A nanobody interface with a DUF3558 domain-containing protein

The starting design is a 112-residue nanobody (VHH) set against helices, strands and a loop of a DUF3558 domain-containing protein from Amycolatopsis, possibly a single domain of it. All structures and changes in binding described here are computed, and none is measured.

Target sequence: MDPCSLLDPADRSTAGLNVLGVAKEINGARACDWTVPATFGVTITVDERNGLADLEVARKTATKTKVGGRDALKVADKKAADGTCAVLLGMGEKASVQIDVSNTNFTDTPLACERAVTVAGLAEPKLP

Starting nanobody: EVQLVESGGGLVQAGGSLRLSCVASGISIINTPMAWYRQPPGNERDWVATIILDKKFYADSVKGRFTVSRDNAKNTLYLQMNSLEPEDTATYYCWDQVRDIWGQGTLVTVSS

Structure prediction before any mutation:
Amino acid sequence: MDPCSLLDPADRSTAGLNVLGVAKEINGARACDWTVPATFGVTITVDERNGLADLEVARKTATKTKVGGRDALKVADKKAADGTCAVLLGMGEKASVQIDVSNTNFTDTPLACERAVTVAGLAEPKLP
Amino acid sequence: EVQLVESGGGLVQAGGSLRLSCVASGISIINTPMAWYRQPPGNERDWVATIILDKKFYADSVKGRFTVSRDNAKNTLYLQMNSLEPEDTATYYCWDQVRDIWGQGTLVTVSS
């Protein structure tokens, strides 16, 4: 699955990502990175080997949630307040998609989570 | 401080229509991903609809019959429900996905 295809042009406009995605690889998994200069970045990573239960996330920073009818996790360290937030989407028991947002304003974690939830909602309908 | 309050539920005959409202206070919902879920009697909450800015997403069971919308001036989320069926009987909840805040729900009963 190509992570750059998970956000079409209309999705990118809705998410404020008026840039083209850059394909890359993170720890053997395919990823796509969108960077809005001086504002924020989004990375979508497709992990075809690990479902939500297989992922190592800090339990105190992870919250069970949903995106549409799909099981998900939201990961943010509100105490560290580092301007980042992630949403992890399940793809069956053995695969997952991770959406990471980081803001240039390192203290605005609520905005990072708003952006991550937005991107997750736009990408989710493209997943099996 | 942040509250979501649903209203507009009630008893309606099959084939009828209802419009549900969810009034938000303590936050602006203009840019917030918002959703409707429903809980049929004795069952888990099921996803109904999501609105992200001007994009709208629906569960297959409600496509073509339900419409989610938002009035930014009133800070209110709506669910227009047409062609109601007995299977639509449930308590309907609005949800702020970002803050994980649920309303208390409004009951919709669809009679045969």

Residues are numbered sequentially along each chain, without an antibody scheme. The binder's CDR1 residue Pro33 rests on the target's helical Val117 and Thr118. In CDR2, Ile52 meets target Gly121 and Leu122, Leu53 meets Thr14, and Phe57 meets Pro125, while Lys55 lies against Ala10 and Leu122 and forms a salt bridge with Asp11. Framework Tyr37 and Trp47 engage the target's loop residue Gly68. In CDR3, Trp95 touches target Lys66, Gln97 touches Val117, and Val98 lies on Cys113, Glu114 and Val117, its backbone hydrogen-bonded to Lys74.

Each trial modifies the best design so far, the incumbent. Substituted positions always belong to the binder.

Trial 1. The variant with tyrosine in place of Pro33, Lys55 and Gln97 is predicted to bind much more weakly than the incumbent. It has no reliable pose. Three bulky rings replace residues that met target Val117, Thr118 and Asp11, so crowding or the lost salt bridge could be responsible, but no single substitution can be blamed.

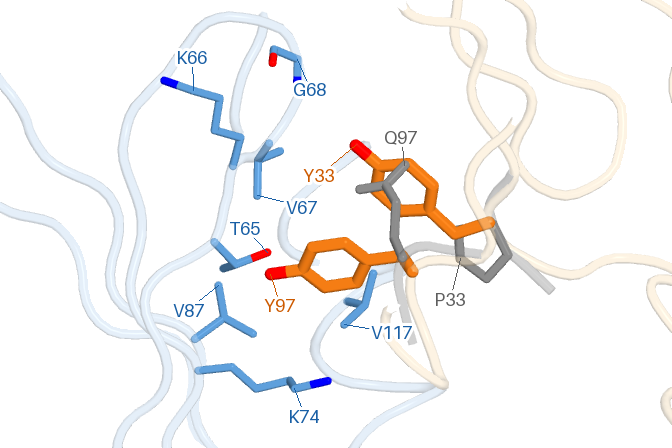
Tyrosine in place of Gln97 and Pro33, overlaid on the earlier pose near target Lys66 and Val117, with old side chains gray, new ones orange and target residues blue. In every panel, a dashed line is a polar contact in that particular model; some don't hold up in repeat predictions, and the text doesn't count them.

Trial 2. Alanine is put in place of Pro33, and the predicted outcome is a large decline in binding. The binder no longer settles convincingly on the target. Proline both restrains CDR1 and covers target Val117 and Thr118, but which role, if either, matters here is unclear.

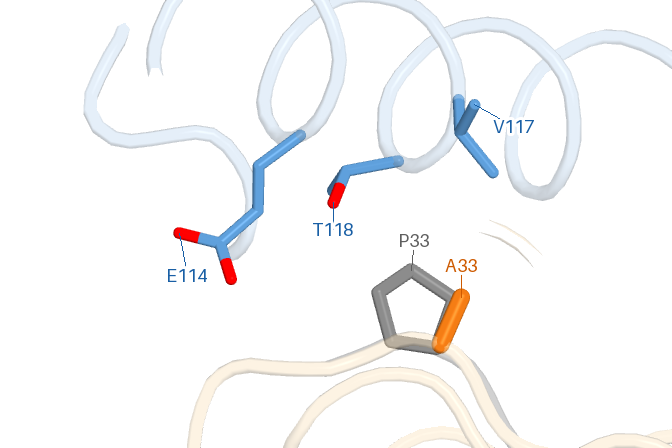
Alanine in place of Pro33, overlaid on the earlier pose beside target Glu114, Val117 and Thr118.

Trial 3. Alanine in place of Leu53 pushes predicted binding upward. Leucine presses against the target's helical Thr14, whereas alanine only grazes it. A smaller side chain may let CDR2 seat more comfortably beside this partly polar residue. The variant becomes the incumbent.

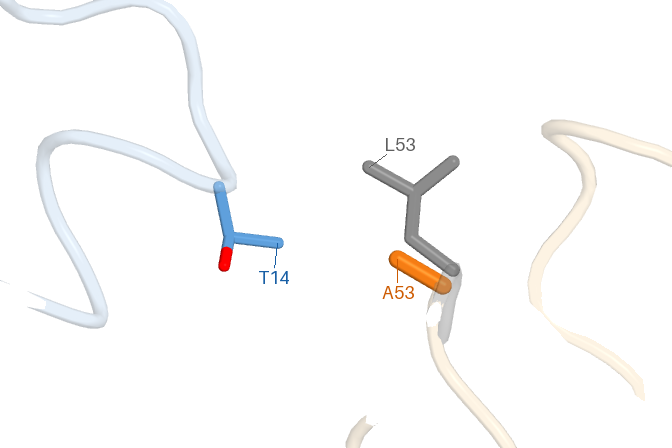
Alanine in place of Leu53, with target Thr14.

Trial 4. With valine in place of Thr32, tyrosine in place of Gln97 and glutamate in place of Asp100, predicted binding improves greatly. Val32, like threonine, only brushes target Glu114. Tyr97 keeps the hydrogen bonds that glutamine makes in the incumbent, to target Lys74 and the Lys66 backbone, and adds Thr65 to its packing on Val117. Asp100 has no lasting contact, but Glu100, one methylene longer, hydrogen-bonds to target Thr63 and forms salt bridges with Lys74 and Lys78.

Elsewhere, binder Trp47 gains target Lys66, and Ile52 gains Val117 and Thr118. Binder Pro33 leaves Thr118, Tyr37 loses its hydrogen bond to Gly68, and Lys55 loses its salt bridge to Asp11. A better reach to the target's basic strand surface is a plausible cause of the gain, though the substitutions are not separated. All three are carried forward.

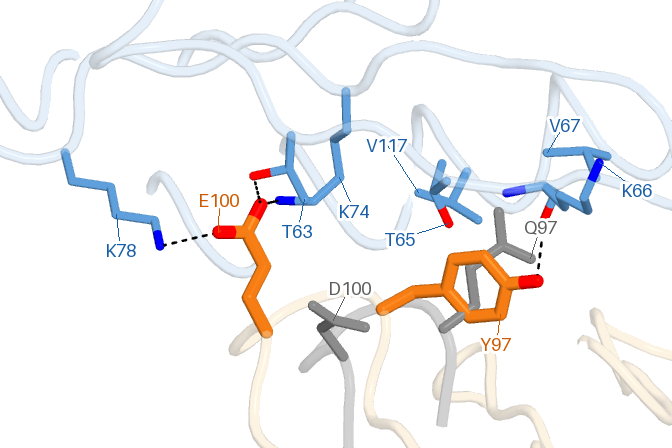
Tyrosine in place of Gln97 and glutamate in place of Asp100, with target Thr63, Thr65, Lys66, Lys74, Lys78 and Val117.

Trial 5. Against the incumbent, the variant with tyrosine in place of Asn31 and leucine in place of both Phe57 and Tyr97 has a much lower predicted affinity. No dependable pose emerges. Asn31 scarcely reaches target Glu114, but Phe57 spans Gly68, Gly121 and Pro125, and Tyr97 links the strand to Val117. Losing these flat rings may be the greater cost.

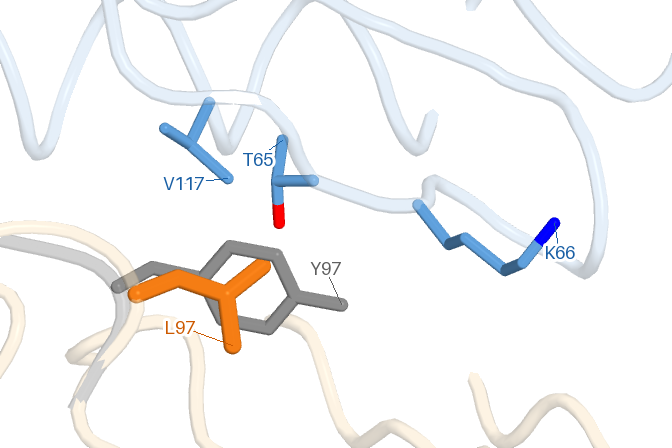
Leucine in place of Tyr97, overlaid on the earlier pose near target Thr65, Lys66 and Val117.

Trial 6. Isoleucine is introduced in place of Lys55, and the result is a steep fall in predicted binding. The pose becomes uncertain. Lysine now lies on target Leu122 without its salt bridge, so a broken ion pair is not the evident cause. Its flexible, charge-tipped chain may suit a site near Asp11 better than a branched hydrocarbon does.

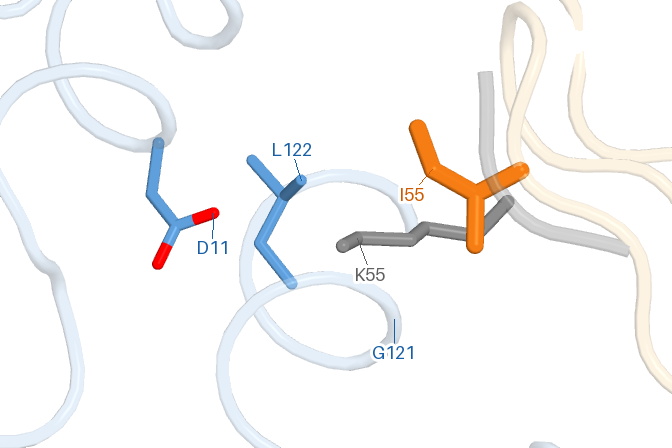
Isoleucine in place of Lys55, overlaid on the earlier pose near target Asp11, Gly121 and Leu122.

Trial 7. Leucine in place of Lys56 raises predicted binding. Neither side chain holds a persistent contact with the target, so the contacts do not explain the gain, and an effect on the shape of CDR2 is only a possibility. This variant is the new incumbent.

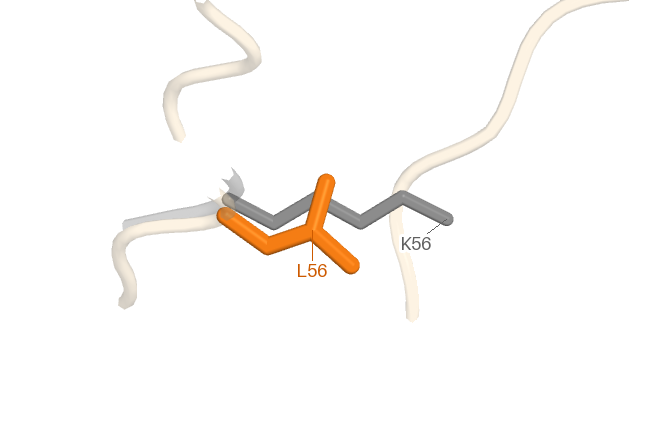
Leucine in place of Lys56, with no target residue near enough to be drawn.

Trial 8. As for histidine in place of Tyr97, predicted binding suffers badly. Histidine preserves the hydrogen bond to the target's Lys66 backbone and the packing on Val117. It also meets Thr65 and Lys74, which tyrosine no longer steadily does in this incumbent. The contacts thus fail to account for the loss, although a smaller, more polar ring may fill the space less well.

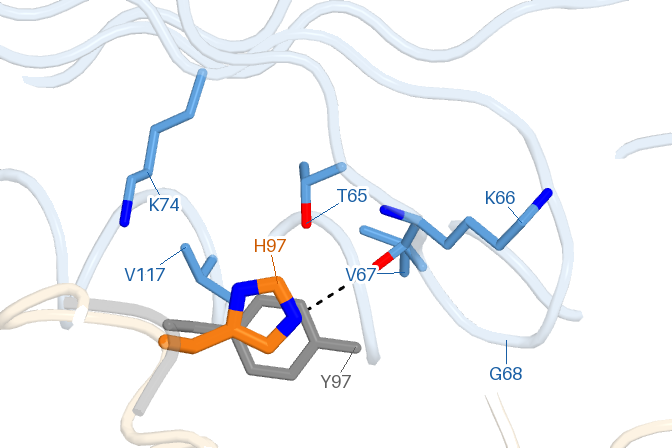
Histidine in place of Tyr97, with target Thr65, Lys66, Lys74 and Val117.

Trial 9. The variant with leucine in place of Thr50 is expected to bind far less tightly than the incumbent. This CDR2 threonine has no stable target contact, and leucine just reaches Gly68. Binder Tyr37 gains packing and a hydrogen bond at target Lys66, but Trp47 loses Lys66, Ile52 loses Val117 and Phe57 loses Gly68. The extra bulk appears to displace its neighbors.

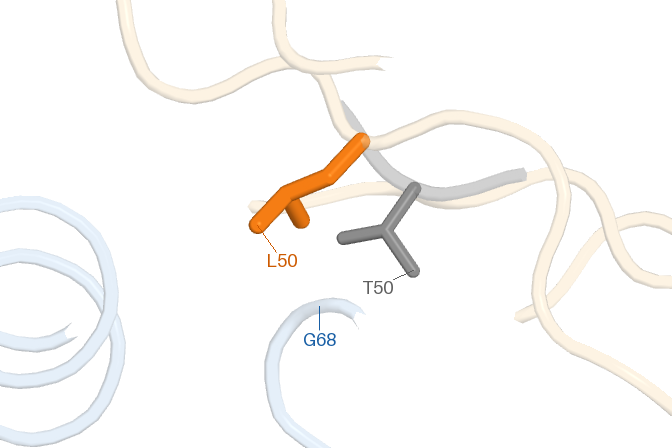
Leucine in place of Thr50, with target Gly68.

Trial 10. Lysine goes in place of Pro33, and the computed outcome is a large drop in binding. No trustworthy pose remains. A long, charged side chain may fit poorly where proline touches the target's nonpolar Val117, even with Glu114 nearby.

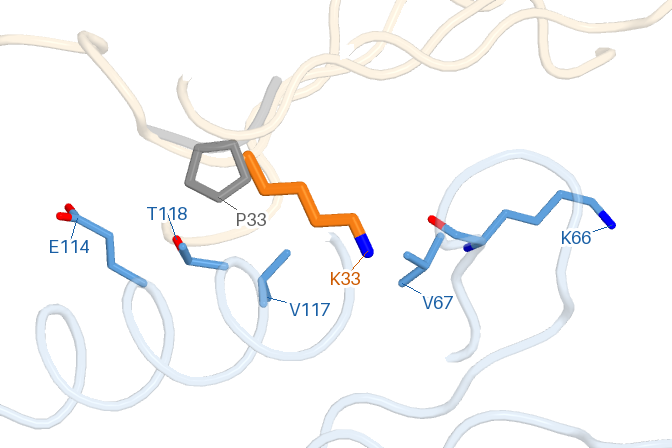
Lysine in place of Pro33, overlaid on the earlier pose near target Lys66, Glu114, Val117 and Thr118.

Trial 11. Methionine in place of Ile52, serine in place of Ala53 and proline in place of Phe57 together drive predicted binding sharply downward. The binder's placement is unresolved. Ile52 covers target Val117, Thr118 and Gly121, Ala53 is peripheral, and Phe57 bridges helix and loop. Much of the CDR2 packing surface changes at once, so the cause cannot be narrowed.

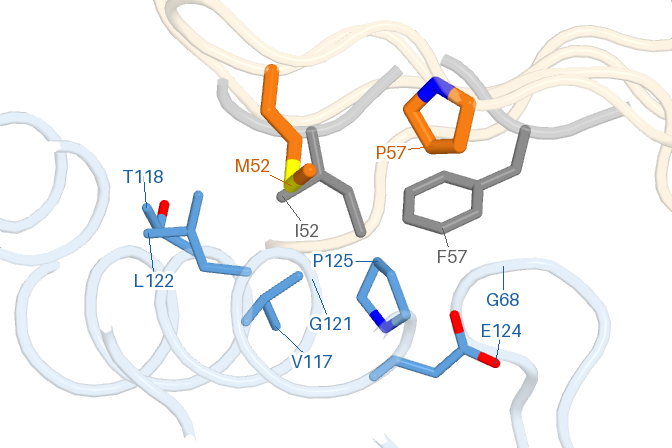
Methionine in place of Ile52 and proline in place of Phe57, with target Gly68, Val117, Thr118, Gly121 and Pro125.

Trial 12. With leucine in place of Pro33, predicted binding deteriorates greatly. Proline's contact with target Val117 gives way to an ill-defined pose. Since alanine and lysine also fare badly, nonpolar character is evidently not enough, and local backbone geometry may matter more.

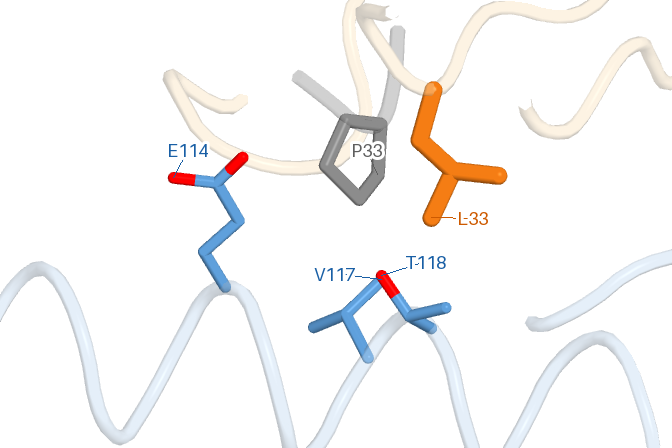
Leucine in place of Pro33, with target Glu114, Val117 and Thr118.

Trial 13. Relative to the incumbent, the variant with lysine in place of Ile30, isoleucine in place of Ala53 and serine in place of Asp54 binds much more weakly in the prediction. It lacks a credible pose. Ile30 has no regular contact, Asp54 skims target Leu122, and Ala53 lightly touches Thr14, Thr118 and Leu122. Restored bulk at position 53 could contribute, in keeping with trial 3, but is not isolated.

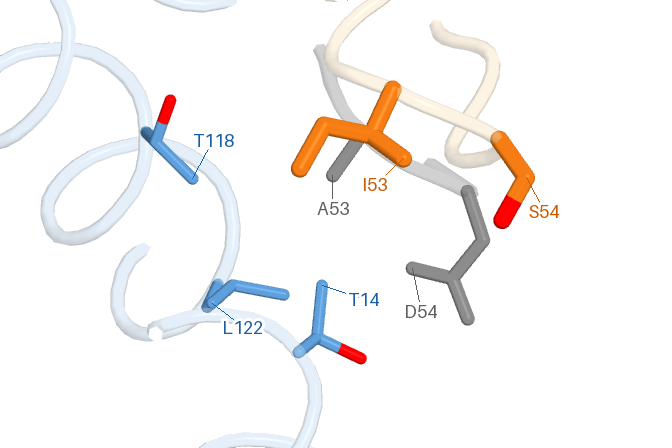
Isoleucine in place of Ala53 and serine in place of Asp54, overlaid on the earlier pose near target Thr14, Thr118 and Leu122.

Trial 14. The binder receives alanine in place of Pro33, leucine in place of Phe57 and glycine in place of Glu100, and the predicted outcome is a large decline. No firm pose is found. Glycine cannot reproduce glutamate's bonds to target Thr63 and Lys74, and leucine lacks the ring that covers Pro125. Alanine at position 33 is already costly alone in trial 2, so the other shares are unknown.

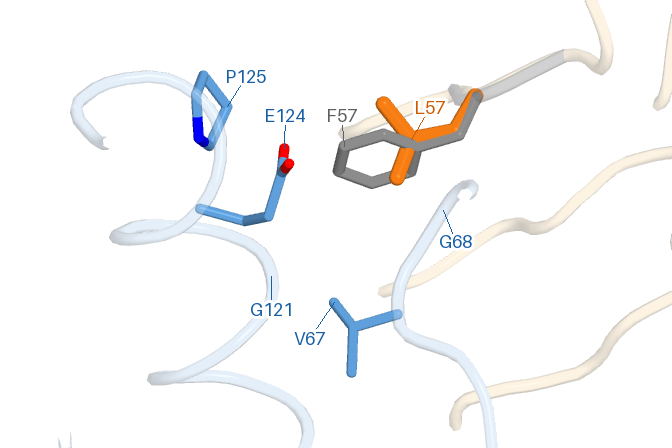
Leucine in place of Phe57, overlaid on the earlier pose near target Gly68, Gly121 and Pro125.

Trial 15. Valine in place of Tyr97 lowers predicted binding substantially. Valine still touches target Val117, but the hydrogen bond to the Lys66 backbone disappears. Histidine keeps that bond and also fares poorly, which suggests that tyrosine's size and shape count as well.

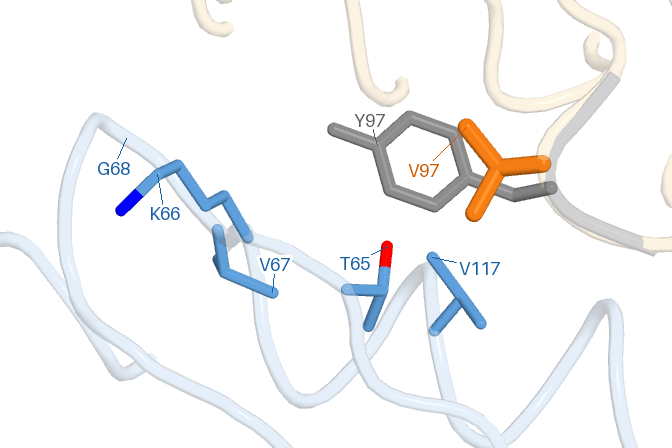
Valine in place of Tyr97, with target Thr65, Lys66 and Val117.

Trial 16. In the case of glycine in place of Pro33, predicted binding is essentially unaffected. Contact with target Val117 becomes marginal, and binder Phe57 picks up Glu124. Proline's packing therefore seems dispensable. Glycine may accommodate a backbone shape that alanine, leucine and lysine disfavor. The incumbent retains Pro33.

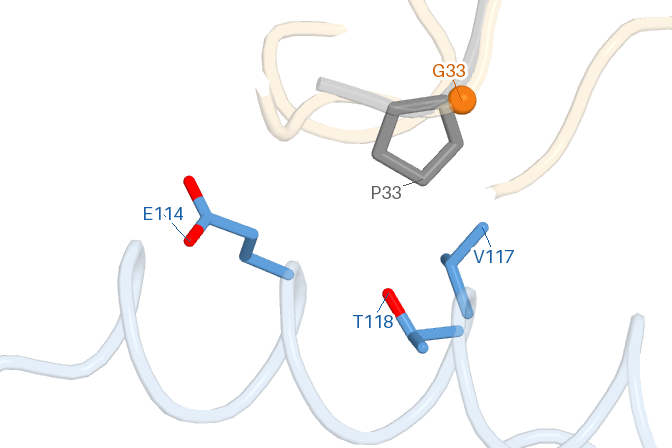
Glycine in place of Pro33, with target Glu114, Val117 and Thr118.

Trial 17. The variant with valine in place of Ile52 is modelled as binding much more weakly than the incumbent. Valine keeps target Thr118 and Gly121 but no longer reaches Val117. Both side chains are branched and nonpolar, so isoleucine's additional carbon probably completes the fit against this helix.

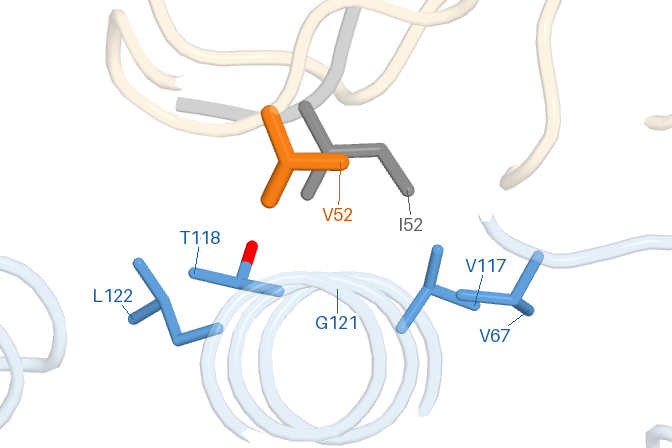
Valine in place of Ile52, with target Val117, Thr118 and Gly121.

Trial 18. Lysine is placed at the position of Asn31, and the outcome is a decline in predicted binding. Both residues only brush target Glu114, and no salt bridge forms despite the opposite charges. The contacts offer no clear reason for the loss.

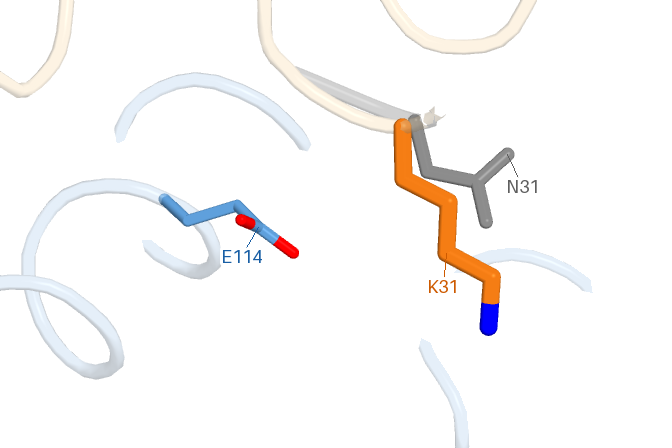
Lysine in place of Asn31, with target Glu114.

Trial 19. Asparagine in place of Asp54, tyrosine in place of Phe57 and isoleucine in place of Val98 send predicted binding steeply downward. The pose cannot be assigned with confidence. Asparagine removes a charge near target Leu122, tyrosine adds a hydroxyl to the ring on Gly68, Gly121 and Pro125, and isoleucine enlarges the residue on Pro110 and Glu114. These modest changes may overfill a close fit, but their effects are inseparable.

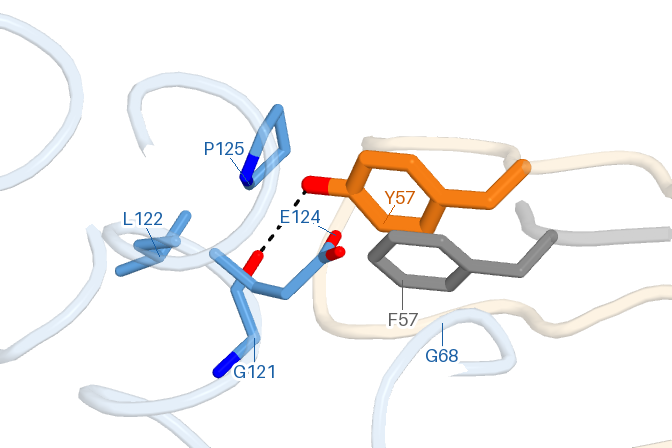
Tyrosine in place of Phe57, with target Gly68, Gly121, Glu124 and Pro125.

The best design overall is the incumbent from trial 7. It carries valine in place of Thr32, alanine in place of Leu53, leucine in place of Lys56, tyrosine in place of Gln97 and glutamate in place of Asp100. Its interface is modelled with confidence, and it is predicted to bind far better than the start.

Final nanobody: EVQLVESGGGLVQAGGSLRLSCVASGISIINVPMAWYRQPPGNERDWVATIIADKLFYADSVKGRFTVSRDNAKNTLYLQMNSLEPEDTATYYCWDYVREIWGQGTLVTVSS

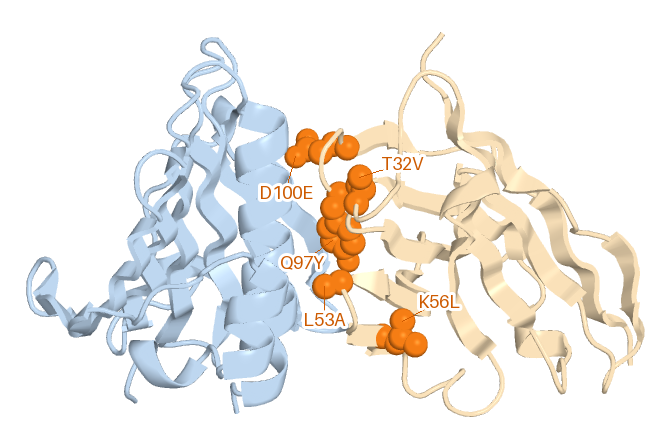
The final complex, with the target pale blue, the binder pale orange and side chains that differ from the start as orange spheres.

Against this target, the predictions favor close nonpolar packing along the helical surface. Binder Ile52 covers target Val117, Thr118 and Gly121, Lys55 lies on Leu122, and Val98 meets Pro110 and Glu114. Aromatic residues reach the loop, with Phe57 on Gly68, Gly121 and Pro125, and Trp47 on Lys66, Gly68 and Gly69. On the strands, the predictions favor Tyr97, which bonds to the target's Lys66 backbone while touching Val117, and an acid long enough to reach Thr63 and Lys74, as Glu100 does. Single substitutions support Ile52, Lys55 and Tyr97, whereas positions 57, 98 and 100 are varied only in combination, and Trp47 not at all.

The predictions also favor proline or glycine at binder position 33, alanine over leucine at 53 and, for unexplained reasons, leucine over lysine at 56. They argue against shortening Ile52, replacing Tyr97 with a smaller residue, putting leucine at 50 or isoleucine at 55, and adding lysine at 31 or 33 merely because the target's Glu114 is close.